Side-chain recognition between a nanobody and a cyclophilin-like protein

The target is a cyclophilin-like domain-containing protein from Sphingomonadaceae.

Target sequence: MMTVEIVSGSRSWTVQMNDGPAARDFLAQLPLTLILKDYGGNEKIADLPHPLTRESAPEAVTPQAGDVAFYAPWGNLAIFYRDGHHSPGLIRLGQLRGDAAKFAGTEPLSVTIRRAERSE

Starting nanobody, numbered sequentially along the chain: QVQLQESGGGLVQAGGSLRLTCALSERITSRIALGWFRQPPGKEREFVASLVWNSGWTHYTDSVKGRFTISRDNAENTLYLQMNSLKTEDTAVYYCAANARYLVEDPELYDYWGQGTQVTVSS

This is the structural model for those sequences.
Amino acid sequence: MMTVEIVSGSRSWTVQMNDGPAARDFLAQLPLTLILKDYGGNEKIADLPHPLTRESAPEAVTPQAGDVAFYAPWGNLAIFYRDGHHSPGLIRLGQLRGDAAKFAGTEPLSVTIRRAERSE
Amino acid sequence: QVQLQESGGGLVQAGGSLRLTCALSERITSRIALGWFRQPPGKEREFVASLVWNSGWTHYTDSVKGRFTISRDNAENTLYLQMNSLKTEDTAVYYCAANARYLVEDPELYDYWGQGTQVTVSS
């Protein structure tokens, strides 16, 4: 299973990616530099440069804190630091390791997202 | 501040069709979802269909799939609900709603609402 790092200055987060078709599409776009903006007090979002496939995706997902997801109707990455609402068109890509609450706050967050190197 | 006005309701026999219209007071220029909800007699308001204005992406409750079509006309600033193969169970006041974050089914997540239009389906 592949992991991804999200880095902002001295802060970093690790994402455990699932093995779905959308997650593979997301990995193919990395590395990315994005400005994550708070949305609704429960997630940070940024548009992706290319849409992800909906192949094999469920019709809807109810996101939980820690979920890293793609919202197909807008074409954005969504990182949930609190639980969200049942959302048609939302596709789960992976899970943050550790405390998702570190994403909370109203300030935009400039990040680099990249594949993690394998460790021994 | 978007005002919504529904029209097109009325009395129709089962198996018939109606087209509901929702006129928007302002042009939609942002990424929002709009939806149709209905309140059957004596029941709570329930989700029917939703649409993302800019992309045209749609979502329907299971009971109306294949019978109802949500659409919009950007030039006329109007949301539509085409209702075909109507059943007596479709009898309700139909409401247009706007300004949701996502294509959500929860009415509490929509900021603006119309006054409703009555649809009555007789057997």
């Amino acid at each position: 299973m592949m992991t991804v790092e999200i880095v902002s200055g001295s802060r970093s987060w690790t994402v455990q990616m699932n093995d779905g078709p959308a997650a593979r599409d997301f990995l193919a776009q990395l590395p990315l530099t994005l400005i994550l903006k708070d949305y609704g007090g429960n997630e940070k979002i940024a548009d992706l440069p290319h849409p992800l496939t909906r192949e094999s995706a469920p019709e809807a997902v109810t996101p939980q804190a820690g979920d890293v997801a793609f919202y197909a109707p807008w074409g954005n990455l969504a990182i949930f630091y609190r639980d969200g609402h049942h959302s048609p068109g939302l596709i789960r890509l992976g899970q943050l390791r550790g405390d998702a609450a570190k994403f909370a706050g109203t300030e935009p967050l400039s990040v680099t997202i990249r594949r993690a190197e394998r460790s021994e | 501040q978007v005002q919504l006005q529904e029209s097109g309701g009325g009395l129709v026999q089962a198996g018939g069709s109606l087209r509901l219209t929702c006129a928007l007071s302002e042009r939609i220029t942002s990424r929002i979802a709009l939806g149709w909800f209905r309140q059957p007699p004596g029941k709570e308001r329930e989700f029917v269909a939703s649409l993302v204005w800019n992309s045209g992406w749609t979502h329907y409750t299971d009971s109306v799939k294949g019978r109802f079509t949500i659409s919009r006309d950007n030039a006329e600033n109007t949301l539509y609900l085409q209702m075909n193969s109507l059943k007596t169970e479709d009898t309700a006041v139909y409401y247009c709603a706007a300004n949701a974050r996502y294509l959500v089914e929860d009415p509490e997540l929509y900021d603006y609402w119309g006054q409703g239009t009555q649809v009555t389906v007789s057997s």

All structures here are computed, and every binding outcome is a prediction drawn from a modelled interface rather than a measurement.

The first variant, R31N+W57Y, changes CDR1 and CDR2 and is expected to be a weaker binder than the starting design. Originally, the binder's Arg31 forms a salt bridge with target Asp47, rests against Trp74 and hydrogen bonds to its backbone. The binder's Trp57 lies against target Arg54, Pro73 and Gly89. Asparagine is too short and uncharged to replace arginine, and tyrosine offers a smaller ring with a polar tip. The variant cannot be placed reliably on the target, however, so its contacts are unknown and neither mutation can be singled out. The starting design remains the baseline.

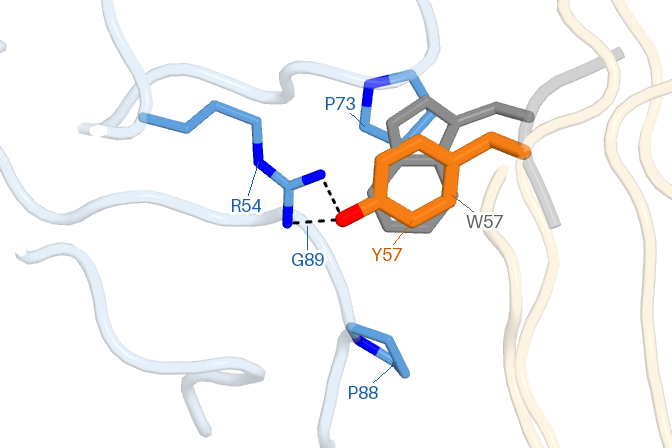
W57Y is shown near target Arg54, Pro73, Pro88 and Gly89, with the old side chain gray, the new one orange and target residues blue. Each close-up shows one of several predicted models, with close polar atoms joined by dashes; the text counts only contacts that most of the models share.

With R31K in CDR1, computed binding stays about the same. Lysine reproduces the salt bridge to target Asp47, the contact with Trp74 and the hydrogen bond to its backbone. This suggests that a long, positively charged side chain is enough here, with no special need for arginine's guanidinium group. The baseline keeps Arg31.

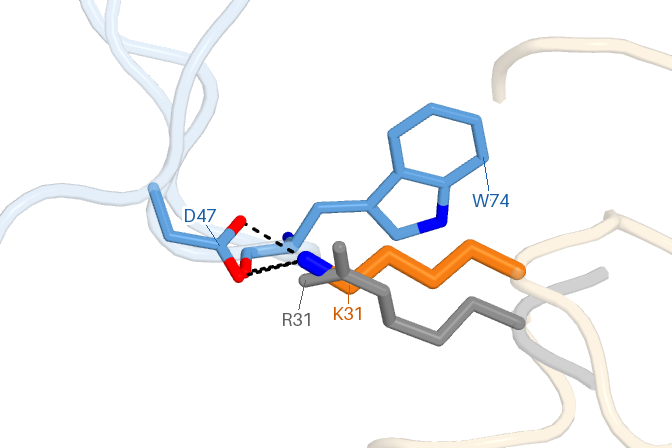
R31K is shown with target Asp47 and Trp74.

The CDR3 variant R101D+L103M comes out ahead in the prediction. The binder's Arg101 lies along target Tyr39 and Gly40, hydrogen bonds to Asn42 and the Gly40 backbone, and pairs with Glu43. Aspartate gives up this network for a hydrogen bond to Tyr39. Met103 keeps the hydrogen bond that Leu103 makes to target Tyr71, as expected for a bond made by the binder's backbone. Elsewhere, the binder's Tyr102 gains a hydrogen bond to target Asn76, and its His59 meets target Glu59. The loop may settle better with these side chains, though the gain cannot be assigned to either one. Both enter the baseline.

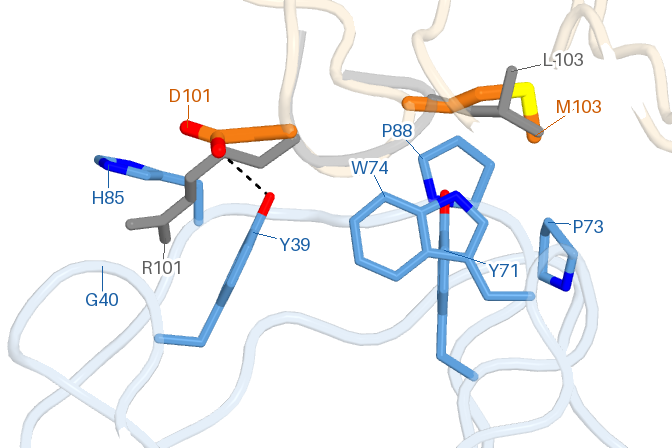
R101D+L103M is shown with target residues including Tyr39, Gly40, Tyr71 and Pro88.

Computed binding goes up with E105I in CDR3. The glutamate only grazes His86 and Pro88 in a target loop, whereas isoleucine sits against both. The binder's Met103 now reaches Pro88 as well, although its His59 loses a hydrogen bond to target Glu59. A nonpolar side chain probably suits this surface because it covers the rings without the cost of stripping water from a charge. Ile105 is carried forward.

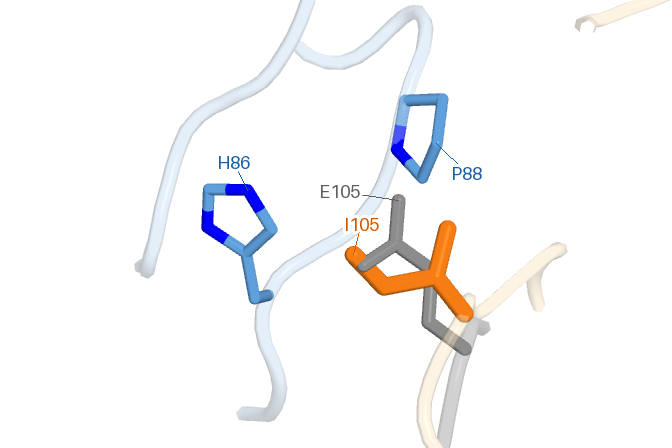
E105I is shown with target His86 and Pro88.

Y102K+V104I, also in CDR3, comes out behind the baseline in the prediction. The binder's Tyr102 hydrogen bonds to target Glu43 and Asn76, and its ring fits against Glu43, Tyr71 and Trp74. Lysine forms a salt bridge with Glu43 and touches Tyr39, Tyr71 and Trp74, but loses the bond to Asn76. Ile104 makes firmer contact with target His85 than valine does, while the binder's Val52 parts from target Pro73 and its Ile105 from His86. A flexible chain may be a poor substitute for the tyrosine ring, although the paired mutations leave the cause open. Neither is kept.

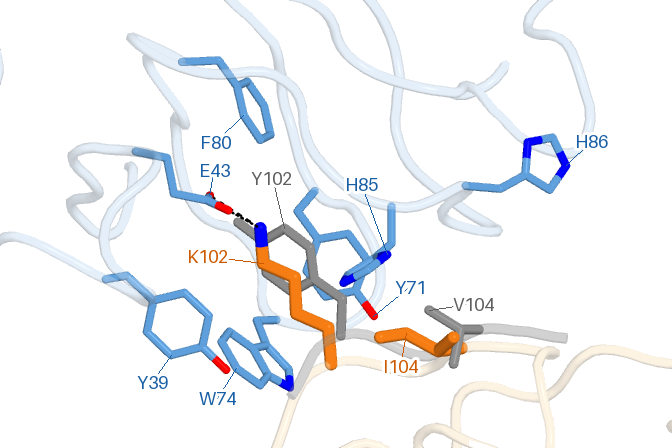
Y102K+V104I is shown with target residues including Glu43, Tyr71, Trp74 and His85.

The CDR3 pair D101N+Y102R is predicted to give a weaker binder than the baseline. Asn101 retains the hydrogen bond to target Tyr39 but no longer nestles against it. Arg102 pairs with target Glu43 and contacts Tyr71, Trp74 and Ser87, without the bond to Asn76. As with lysine, a new salt bridge accompanies a worse result, which hints that tyrosine's shape and hydrogen bonding matter more than charge. The change at 101 may contribute too, and the baseline stands.

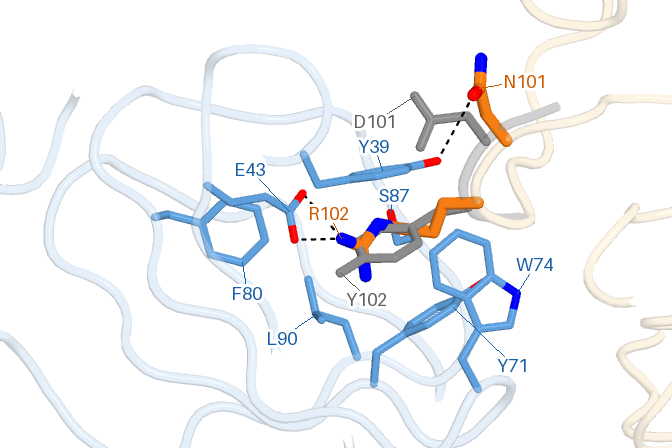
D101N+Y102R is shown with target residues including Tyr39, Glu43, Tyr71, Trp74 and Ser87.

V104F in CDR3 is expected to be a stronger binder. Valine makes only glancing contact with the target loop from His85 to Pro88, while phenylalanine reaches far enough to lie against His85. A broad aromatic face is a plausible partner for the histidine ring. Isoleucine also reaches His85, but it appears only alongside Y102K, so the two cannot be compared directly. Phe104 joins the baseline.

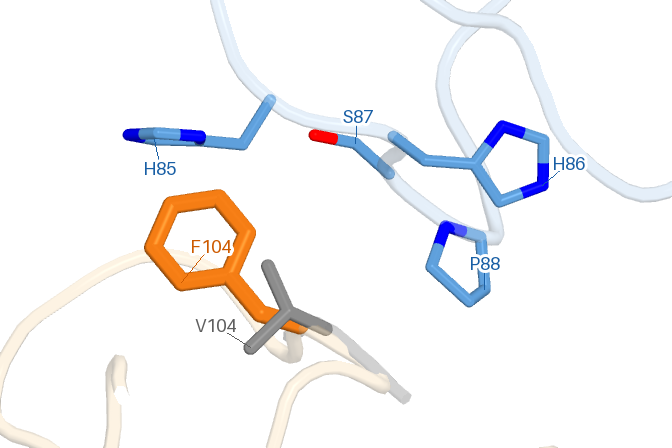
V104F is shown with target His85, His86, Ser87 and Pro88.

With V52I in CDR2, computed binding goes down sharply. Valine rests on target Pro73, whereas isoleucine contacts the neighboring Trp74 instead. The mutation adds just one carbon and keeps the side chain nonpolar, so the likely explanation is a tight fit with little room to spare. The exchange of contacts alone does not account for so large a drop. Val52 stays.

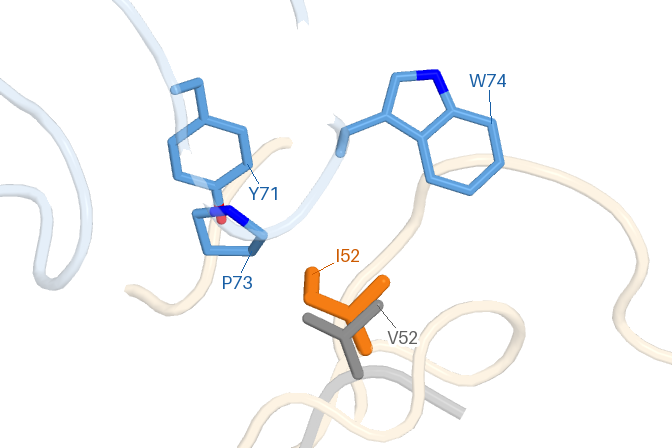
V52I is shown with target Tyr71, Pro73 and Trp74.

The prediction puts the CDR2 variant W57F+H59F ahead of the baseline. Like the tryptophan it replaces, Phe57 lies against target Arg54, Pro73, Pro88 and Gly89. Phe59 likewise keeps the histidine's contacts with target Glu59 and Pro88. Since the partners are unchanged, they do not explain the gain. Rings without polar nitrogen atoms may be easier to bury against this proline-rich surface, but either mutation could be responsible. Both are carried forward.

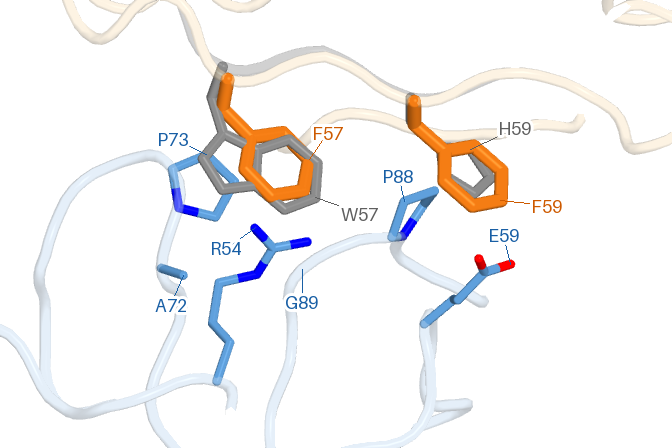
W57F+H59F is shown with target residues including Arg54, Glu59, Pro73, Pro88 and Gly89.

I105H in CDR3 is expected to be a much weaker binder. Histidine still touches target Pro88 but loses the contact that isoleucine makes with His86, and the binder's Phe57 also comes away from Pro88. Together with the earlier result for glutamate, this suggests that the site prefers an aliphatic side chain to a polar one. The baseline retains Ile105.

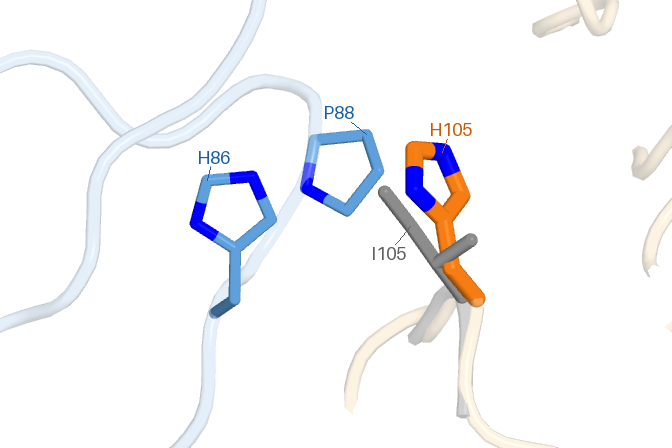
I105H is shown with target His86 and Pro88.

A100N+L109Y, in CDR3, falls far behind in the prediction. The binder's residue 100 only brushes target Tyr39, whether it is alanine or asparagine, and Tyr109 contacts target His85 as leucine does. These contacts do not explain the loss. Either larger side chain might disturb the shape of CDR3, and neither is adopted.

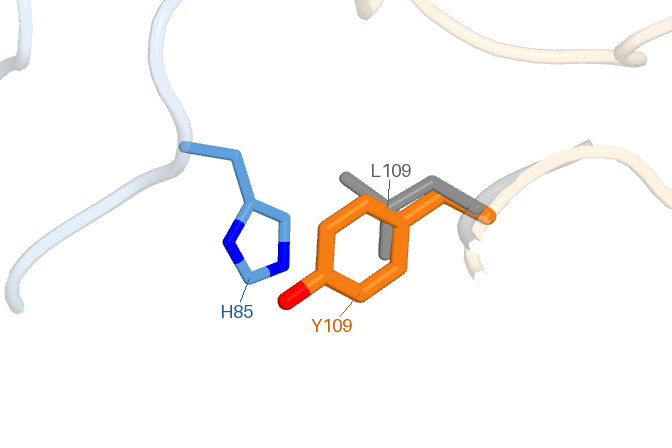
L109Y is shown with target His85.

Computed binding drops steeply with the CDR3 mutations Y102I+L109G. Isoleucine still touches target Tyr71 and Trp74, but has no hydroxyl to bond with Glu43 and Asn76. Glycine gives up the leucine's contact with target His85. The whole binder shifts: its Arg31 loses the backbone hydrogen bond with target Trp74, its Asp101 loses the bond to Tyr39, and its Phe57 leaves Pro88. New contacts from the binder's Phe57 to Ala72 and from its Phe104 to Pro73 apparently do not compensate. One or both original residues probably help hold the binding orientation, and both stay.

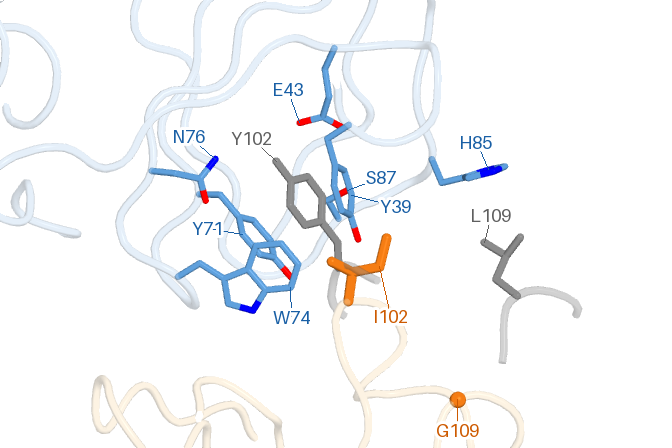
Y102I+L109G is shown with target residues including Glu43, Tyr71, Trp74, Asn76 and His85.

F59L in CDR2 comes out far behind the baseline in the prediction. Leucine keeps the contacts with target Glu59 and Pro88, but the binder's Phe57 moves off Pro88 and Gly89 and touches Ala72. Even the loss of a close approach between like charges, the binder's framework Asp62 and target Glu59, does not rescue the variant. The ring at 59 may help position its neighbor at 57, something a nonpolar side chain of another shape does less well. Phe59 is retained.

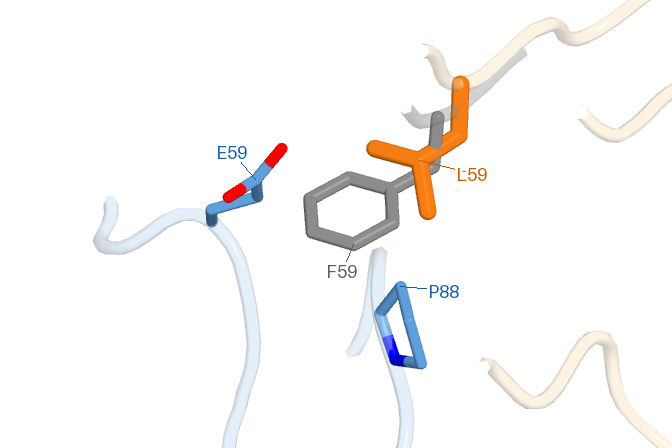
F59L is shown with target Glu59 and Pro88.

F59S+L109Y, spanning CDR2 and CDR3, is expected to bind much more weakly. Serine hydrogen bonds to target Glu59 and still touches Pro88, while Tyr109 keeps the contact with target His85. Once again the binder's Phe57 trades Pro88 for Ala72, which fits a supporting role for the ring at 59. L109Y also appears in an earlier variant with a large predicted loss, so it may share the responsibility. The baseline is unchanged.

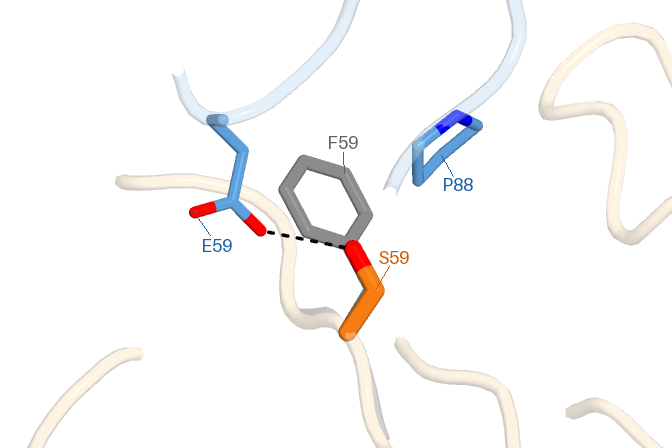
F59S is shown with target Glu59 and Pro88.

With D101F in CDR3, computed binding goes down. Phenylalanine gives up the side-chain hydrogen bond to target Tyr39, but spreads across Tyr39, Ile45, Tyr71 and Trp74, with a backbone hydrogen bond to Trp74. The binder's Val52 and Asn54 also come to touch Trp74. Meanwhile its Arg31 loses the backbone hydrogen bond with Trp74, its Tyr102 loses contact with that residue, and its Phe57 moves from Pro88 to Ala72. The bulky ring seems to win its own contacts by unsettling better ones. Asp101 stays.

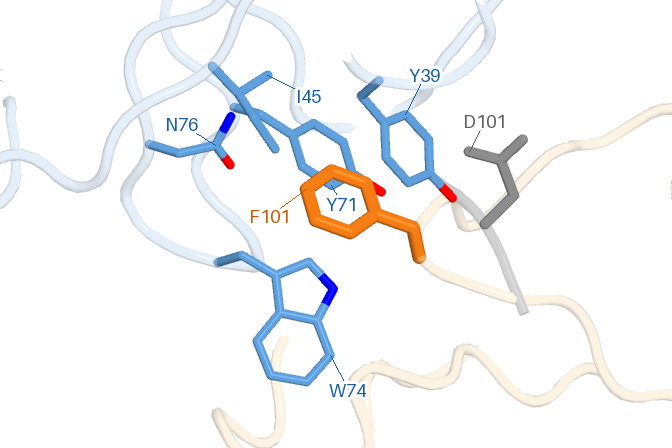
D101F is shown with target Tyr39, Ile45, Tyr71, Trp74 and Asn76.

The best design overall carries W57F+H59F+R101D+L103M+V104F+E105I. It has a confidently modelled interface and is expected to be a much stronger binder than the starting nanobody.

Final sequence: QVQLQESGGGLVQAGGSLRLTCALSERITSRIALGWFRQPPGKEREFVASLVWNSGFTFYTDSVKGRFTISRDNAENTLYLQMNSLKTEDTAVYYCAANADYMFIDPELYDYWGQGTQVTVSS

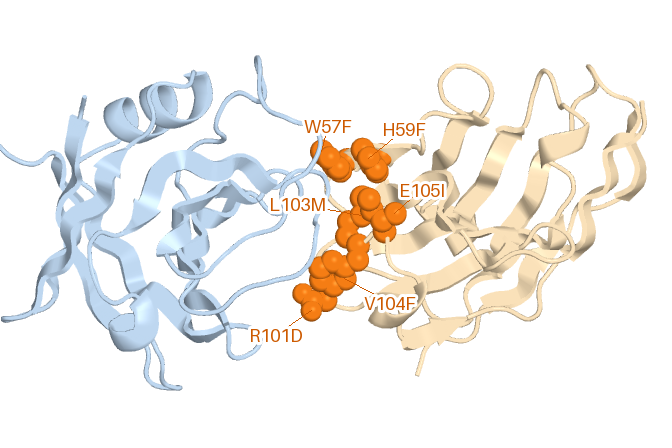
The whole final complex is shown with the target pale blue, the binder pale orange and the side chains that differ from the start as orange spheres.

Against the target's strands, the predictions favor precise polar contacts. Binder position 31 suits a long positive side chain, arginine or lysine, that reaches target Asp47 and lies along Trp74. Position 101 does best with a small aspartate bonded to target Tyr39, adopted together with Met103, whose backbone bonds to Tyr71. Tyrosine at 102 combines hydrogen bonds to target Glu43 and Asn76 with a ring against Tyr71 and Trp74. Every variant replacing it fares worse, though each carries a second mutation.

Against the target's loops, the predictions favor well-fitted nonpolar side chains. These are the binder's Val52 on Pro73, Phe57 and Phe59 around Pro88, Phe104 and Leu109 on His85, and Ile105 across His86 and Pro88. The binder's Ser55 hydrogen bond to the Pro73 backbone and its Lys65 salt bridge to target Glu59 persist but are untested. The predictions argue against extra bulk at binder positions 52 and 101, polar residues at 105 and removal of the ring at 59. They also caution against any new contact that comes at the cost of established ones around target Trp74 and Pro88.